# A nanobody against molybdopterin synthase sulfur carrier subunit

The starting design is a nanobody (VHH) modelled on the molybdopterin synthase sulfur carrier subunit of an unclassified gammaproteobacterium. All structures and binding effects here come from computational prediction, not measurement.

Target sequence: MIKLVFFASLREELGCGSLEIEFNQPLRLSALIKQLEKKKGNHWGKVLASESVKIAINKEIVVNDELLSDGCEVAFLPPVTGG

Starting nanobody, numbered sequentially along the chain: EVQLQASGGGLVQAGGSLRLSCAASGRTDSIFYMAWFRQAPGKEREFVTAINVRFGVTSYTDSVKGRFTISRDNAKNTVYLEMNSLKPEDTAVYYCATSTGWVRGRARRPDVYDYWGQGTQVTVSS

Here is the predicted structure of the unmutated complex.
Amino acid sequence: MIKLVFFASLREELGCGSLEIEFNQPLRLSALIKQLEKKKGNHWGKVLASESVKIAINKEIVVNDELLSDGCEVAFLPPVTGG
Amino acid sequence: EVQLQASGGGLVQAGGSLRLSCAASGRTDSIFYMAWFRQAPGKEREFVTAINVRFGVTSYTDSVKGRFTISRDNAKNTVYLEMNSLKPEDTAVYYCATSTGWVRGRARRPDVYDYWGQGTQVTVSS
Repeated sequence: MIKLVFFASLREELGCGSLEIEFNQPLRLSALIKQLEKKKGNHWGKVLASESVKIAINKEIVVNDELLSDGCEVAFLPPVTGG
Repeated sequence: EVQLQASGGGLVQAGGSLRLSCAASGRTDSIFYMAWFRQAPGKEREFVTAINVRFGVTSYTDSVKGRFTISRDNAKNTVYLEMNSLKPEDTAVYYCATSTGWVRGRARRPDVYDYWGQGTQVTVSS
């Protein structure tokens, strides 16, 4: 299982604070977001792929298209106003 | 591995409109971002607009917001730049570029783009 967490304004914008998804095979971040887009609609894809949204894997900010491991946590963080 | 053909440039009076095209060929299934940059004589190349072709997310430099629109025809592997309300300061060679990588937060930087077209001249006269 992979745990997804949506912080602050993203939780409200998506109507969802967390999800768990099955880990059946190695998956990159971009493919994860594409799966969410297909399941939840285009709005999810556009929000989560926004250049201003940061992504953390196991509480560490990442900037590349990382390969996800089983049991990891992926957090989506909205842009920080004021800093 | 990716070839880009930019076209649609020309001479136009201030207030006029142009539509640029950038057709991609080769290994186009690997493209993640397509972007337009421009370079005026004696100036550094500057970002104009980009689209994340996987998710349809667009961004624009402030000076073109509301006047320029980027769009993509996925069936033709082509992006368009609709330029309206053109000004003399928009005069430049316009280059299209692609990145095959996820350049999250860096899509405005020219150094993250792997492939570049030859450019098309846009000249806006007063």

CDR2 lies along the target's helices, with binder F55 against I33, K34, G45 and A49, and binder V57 against K46 and A49. From CDR3, W102 covers target L29, S30, I33, I55 and D65, while R104 reaches the backbone around S50. In CDR1, F32 meets target S30 and Y33 hydrogen-bonds to target E51.

Each candidate is compared with the parent, the best design up to that point. Edits always refer to the nanobody.

## The CDR3 and CDR2 contacts

R104I, in CDR3, has a positive predicted effect. Arginine hydrogen-bonded to the backbone of target L48, S50 and V53. Isoleucine gives that up, rests against target I55 and V63, and pairs its backbone with V63. Nearby, binder R106 loses its bond to N64, while its backbone and that of A107 bond to E51. A branched hydrocarbon probably suits this nonpolar patch better than a buried charge. The edit is kept.

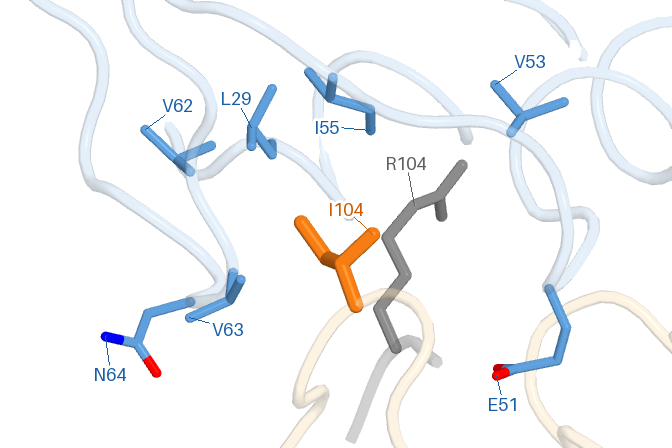
R104I near target I55 and V63, with the old side chain gray, the new one orange and target residues blue. Here and below, any dashes link polar atoms that lie close in one sampled model; the description keeps to bonds found in a majority of the models.

For F55L/V57H, in CDR2, the predicted effect is strongly negative, and the complex cannot be modelled reliably. Leucine offers less surface than the ring spanning target I33 to A49, and histidine brings a polar ring to K46 and A49. Either could be responsible.

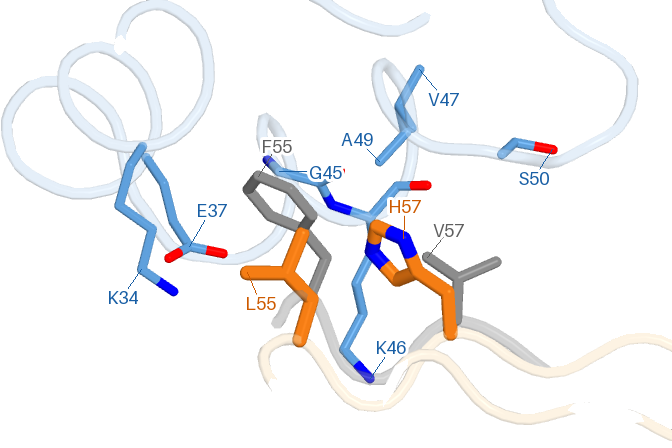
F55L/V57H laid onto the parent's pose, near target K34, K46 and A49.

With T100L/R106L, in CDR3, the predicted effect is positive. L106 retains the backbone bond to target E51 and adds contact with V63, plausibly extending the nonpolar patch around binder I104. Position 100 has no consistent target contact before or after, so its share is unknown. Both edits carry forward.

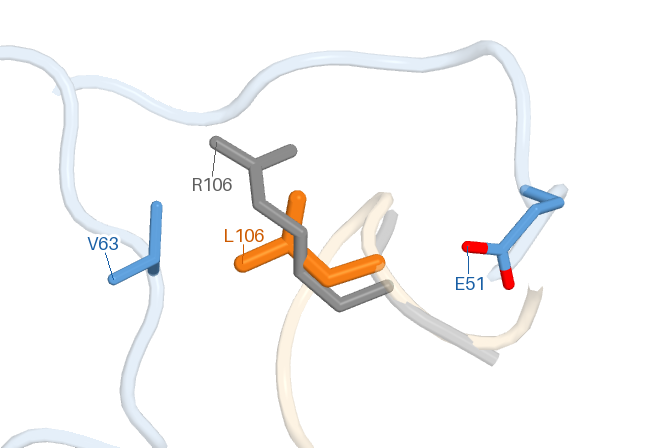
R106L beside target E51 and V63.

V57S/S99L/W102F gives a positive predicted effect. In CDR2, S57 trades valine's packing for a hydrogen bond to the backbone of target K46. The smaller F102 keeps S30, I33, A49 and D65 but releases L29 and I55, while position 99 stays off the target. Binder F55 now reaches E37, and I104 reaches K54 and N64, although the Y33 bond to E51 and a G56 backbone bond to K46 disappear. The loops may seat better, but no edit can be credited alone. This candidate becomes the parent.

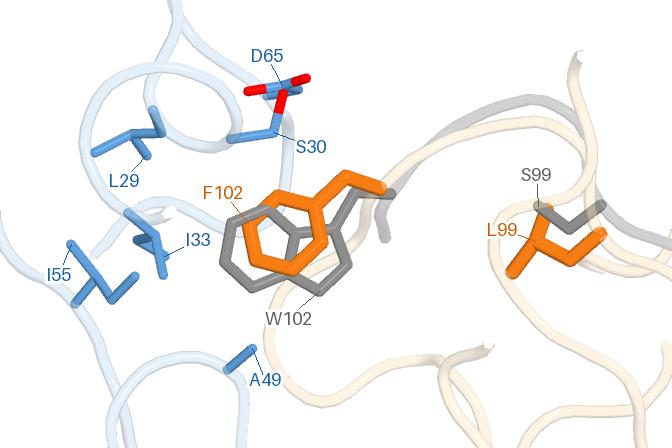
W102F and S99L, with target S30, I33, A49 and D65.

## The helical face and its borders

The predicted effect of F55T/S57F/F102Y is strongly negative, leaving no dependable binding mode. Threonine removes the ring at 55, phenylalanine replaces the hydroxyl bonded to target K46, and tyrosine adds a polar group near I33 and A49. Each could disturb the helical contacts.

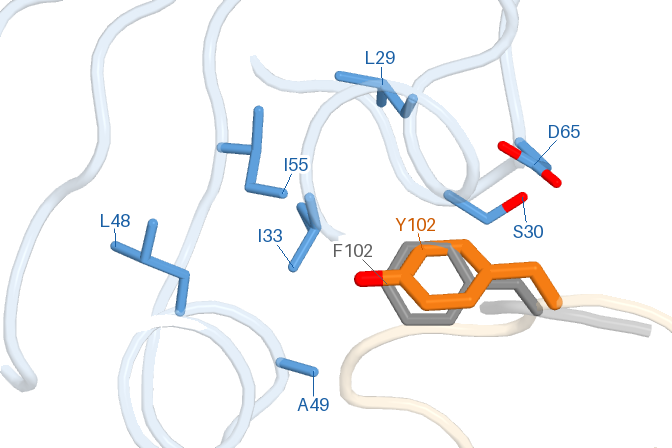
F102Y laid onto the parent's pose, near target L29, I33 and A49.

F32Q/G105R is strongly negative in predicted effect, with the nanobody's placement uncertain. The CDR1 edit removes a ring from target S30, and the CDR3 edit puts a long side chain where glycine only grazed E51. This pair cannot separate the two.

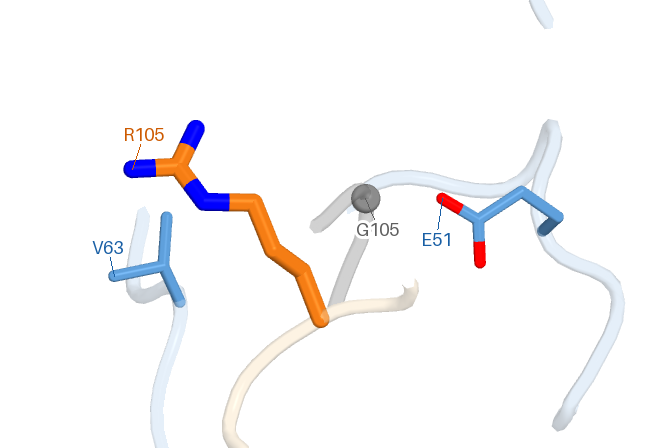
G105R laid onto the parent's pose, near target E51 and V63.

For R54N/S57A/R108G, the predicted effect is negative. N54 preserves the backbone bond to target K34. A57 cannot make serine's bond and only brushes K46, A49 and S50, while G108 gives up the contact arginine had with E51. These losses probably outweigh a new contact between binder I104 and target V62.

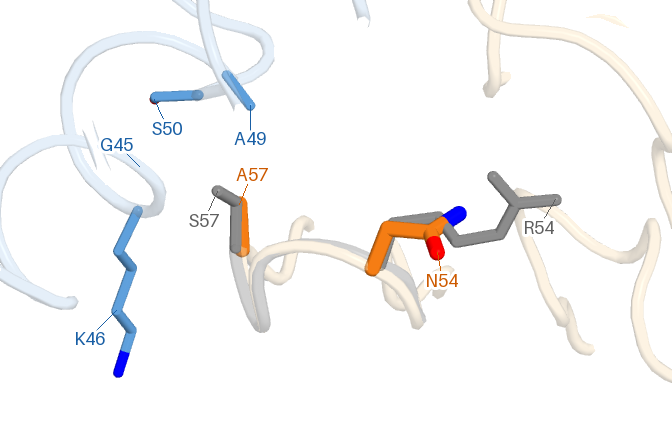
S57A and R54N, with target G45, K46, A49 and S50.

N52A/S59Y/L106V has a strongly negative predicted effect and yields no trustworthy complex. In CDR2, N52 lay just within reach of target A49, and S59 sat against E51, where tyrosine may be too large. In CDR3, the shorter valine may lose leucine's contact with V63.

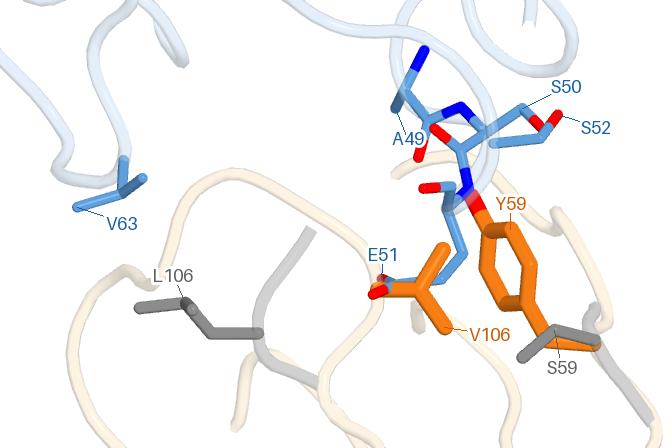
L106V and S59Y laid onto the parent's pose, near target E51 and V63.

With S57Y/F102T, the predicted effect is strongly negative and the docking unresolved. Tyrosine is unlikely to reproduce serine's short reach to the target K46 backbone, and threonine cannot cover I33 and A49 as a ring does.

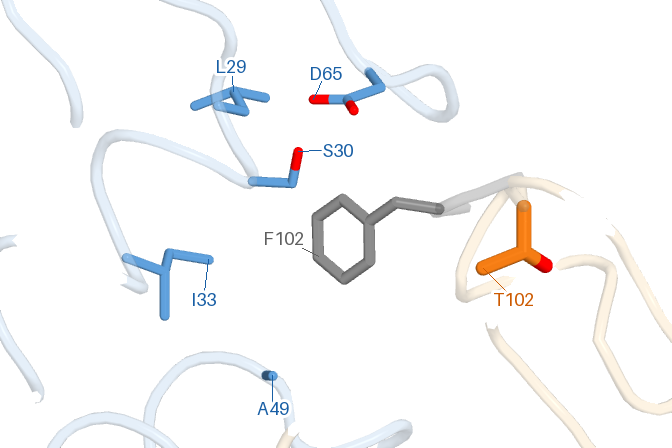
F102T laid onto the parent's pose, near target S30, I33 and A49.

S57I/F102W/I104R produces a strongly negative predicted effect. I57 lies against target K46 and A49 without serine's bond, and W102 regains L29. R104 bonds to the S50 and V53 backbone and keeps I55 and V63, but loses K54 and N64. Binder Y33 and G56 recover their hydrogen bonds, while F55 leaves E37 and both S59 and L106 lose their hold on E51. Extra hydrogen bonds evidently do not guarantee a better predicted fit.

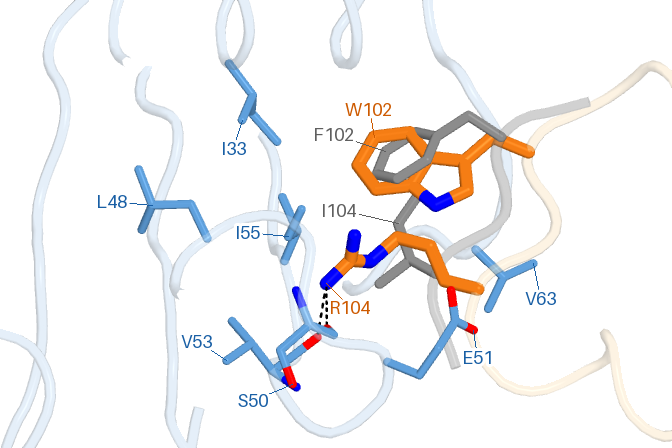
I104R and F102W, with target I33, S50, V53, I55 and V63.

## Around target K46 and E51

The predicted effect of R54H/A107H/R108Y is strongly negative, with no credible arrangement of the chains. Binder R54 and A107 bonded through their backbones to target K34 and E51, which histidine could in principle also do. Crowding by the rings or loss of R108's charge beside E51 may matter, but the contacts do not settle it.

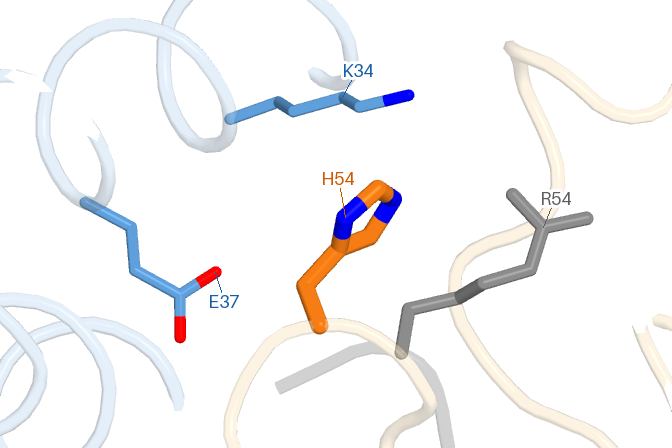
R54H near target K34 and E37.

For S57R, the predicted effect is strongly negative, and no reliable pose emerges. This single edit replaces the hydroxyl bonded to the target K46 backbone with a long cation. Its bulk, or repulsion from the lysine, could explain the result.

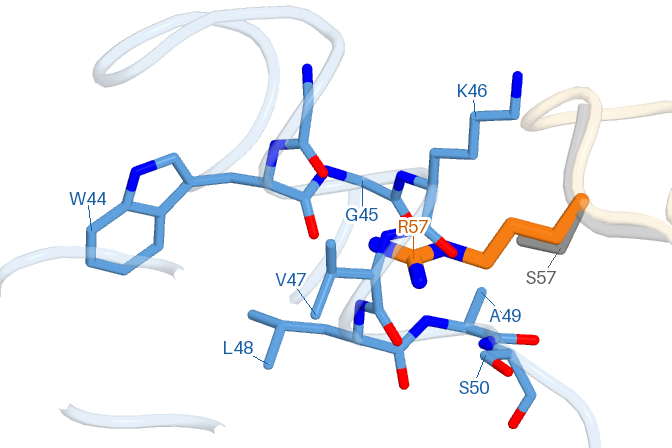
S57R laid onto the parent's pose, near target G45, K46 and A49.

S59R/R108G has a strongly negative predicted effect, leaving the complex ill-defined. Both original residues touched target E51, and moving the positive charge from CDR3 to CDR2 does not preserve the fit. An earlier candidate with G108 still docked, which casts suspicion on R59 without isolating it.

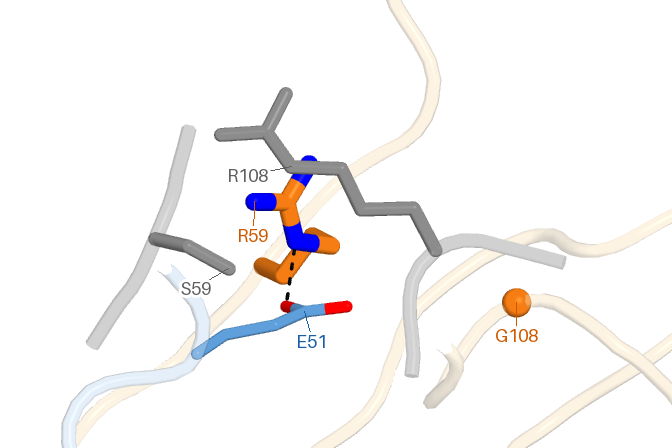
S59R/R108G beside target E51.

With S57D, the predicted effect is strongly negative and the binding mode unclear. Aspartate might seem a partner for target K46, but serine's bond is to the backbone, and a carboxylate cannot donate to a carbonyl. As arginine also fares badly, the position seems to favor a small, neutral side chain.

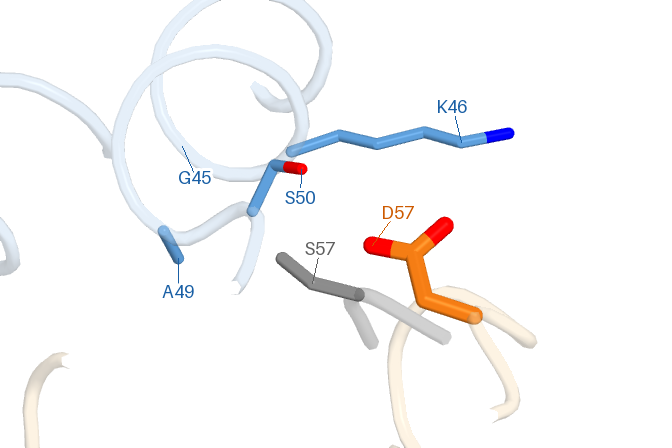
S57D near target G45, K46, A49 and S50.

## CDR3 between target E51 and V63

V103F/I104M gives a strongly negative predicted effect, with no convincing docked model. V103 only skimmed target V63, so a ring there may crowd the loop. Methionine remains nonpolar but lacks the branched shape that fitted against I55 and V63. Their shares are unknown.

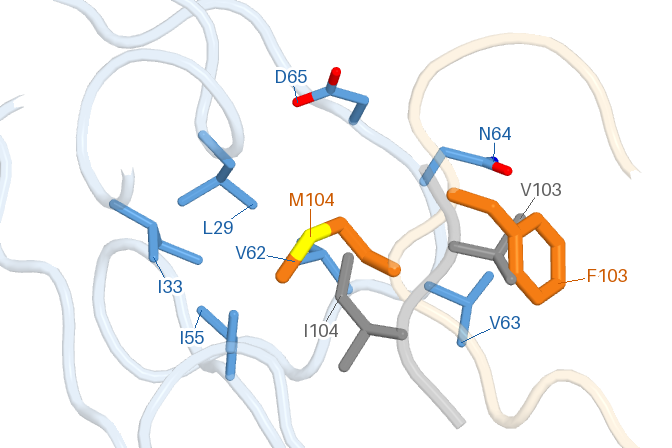
V103F/I104M laid onto the parent's pose, near target I55, V63 and N64.

The predicted effect of G105R alone is strongly negative, and the pose becomes uncertain despite the opposite charge of target E51 nearby. Glycine's slight contact does not explain this. Its small size or backbone freedom may let the following residues bond to E51. The earlier F32Q/G105R result therefore says little about F32.

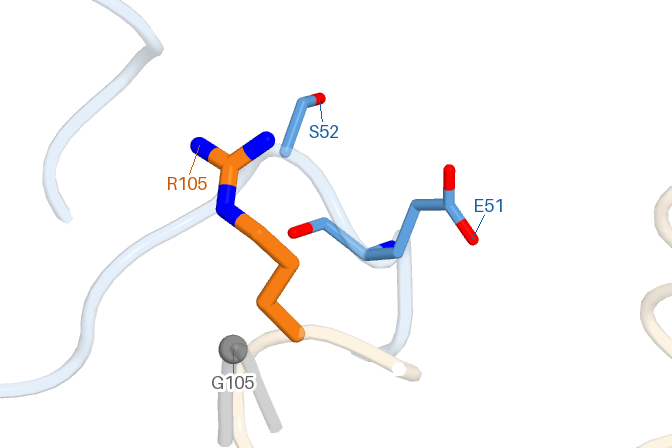
G105R near target E51 and S52.

For S59G/L106Y/R108L, the predicted effect is strongly negative, without a well-defined complex. All the replaced residues contacted target E51. The edits remove a hydroxyl and a positive charge from its surroundings and put a larger ring by V63, any of which might unsettle the interface.

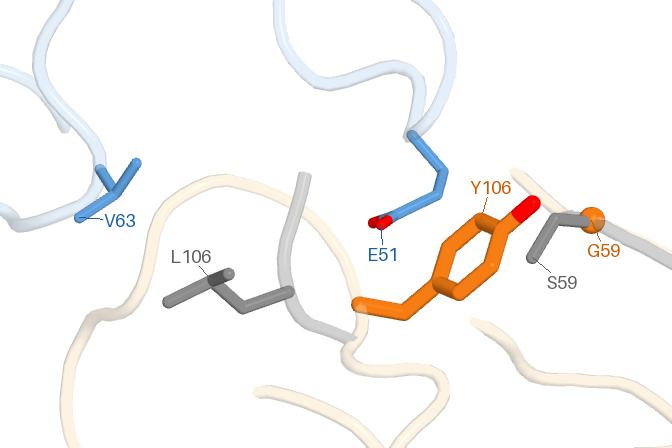
L106Y and S59G laid onto the parent's pose, near target E51 and V63.

S57V/I104R is strongly negative in predicted effect, with no reliable placement. Restoring these starting residues removes the hydroxyl at target K46 and returns a charge to the I55 and V63 patch. Both docked in the starting design, so their fit apparently depends on the surrounding residues.

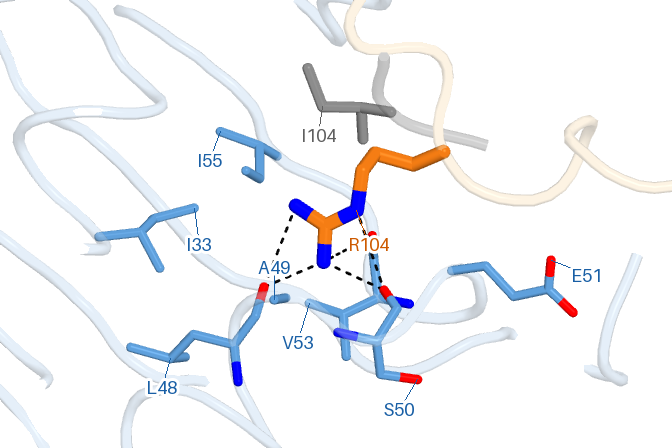
I104R near target A49, S50, V53 and I55.

I104R alone has a strongly negative predicted effect, and the docking is again indeterminate. It replaces the isoleucine that met target K54, I55, V63 and N64. Together with the gain from R104I, this supports a preference for compact nonpolar packing here.

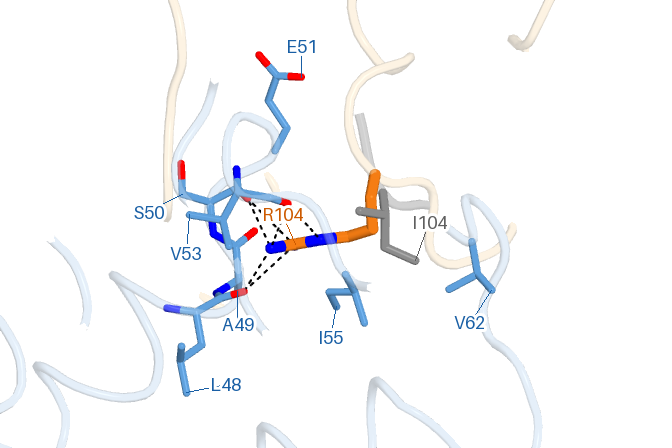
I104R near target S50, V53, I55 and V62.

## The resulting interface

The best design overall carries V57S/S99L/T100L/W102F/R104I/R106L. Its predicted effect relative to the start is strongly positive, though confidence in the modelled interface is only moderate.

Final sequence: EVQLQASGGGLVQAGGSLRLSCAASGRTDSIFYMAWFRQAPGKEREFVTAINVRFGSTSYTDSVKGRFTISRDNAKNTVYLEMNSLKPEDTAVYYCATLLGFVIGLARRPDVYDYWGQGTQVTVSS

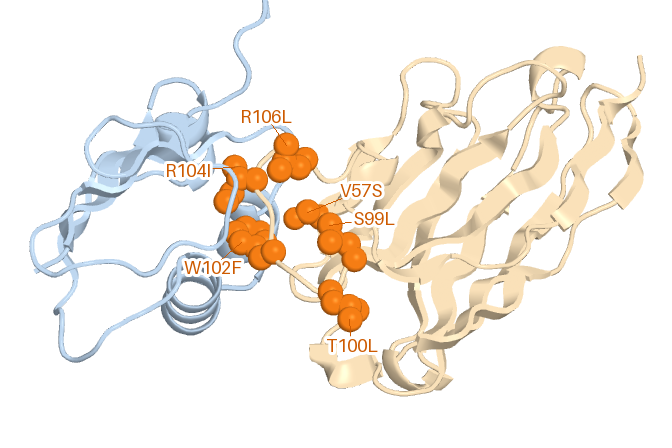
The final complex, with the target pale blue, the binder pale orange and side chains that differ from the start as orange spheres.

The predictions favor a branched, nonpolar residue at binder 104, against target I55 and V63 and paired with the V63 backbone, with leucine alongside at 106. On the helices, they favor phenylalanines at 55 and 102 around target I33 and A49, although neither position was edited alone. Binder 57 is best served by a small, neutral hydrogen-bond donor for the K46 backbone.

Target E51 is held by the backbones of binder 106 and 107 and flanked by S59 and R108, with glycine preferred to arginine at 105. The leucines at 99 and 100 accompany predicted gains but have no established role in the interface.

The clearest things to avoid are arginine at 57, 104 or 105 and aspartate at 57. Adding an opposite charge beside target K46 or E51 brings no predicted benefit in these candidates; the models favor close nonpolar packing supported by backbone hydrogen bonds.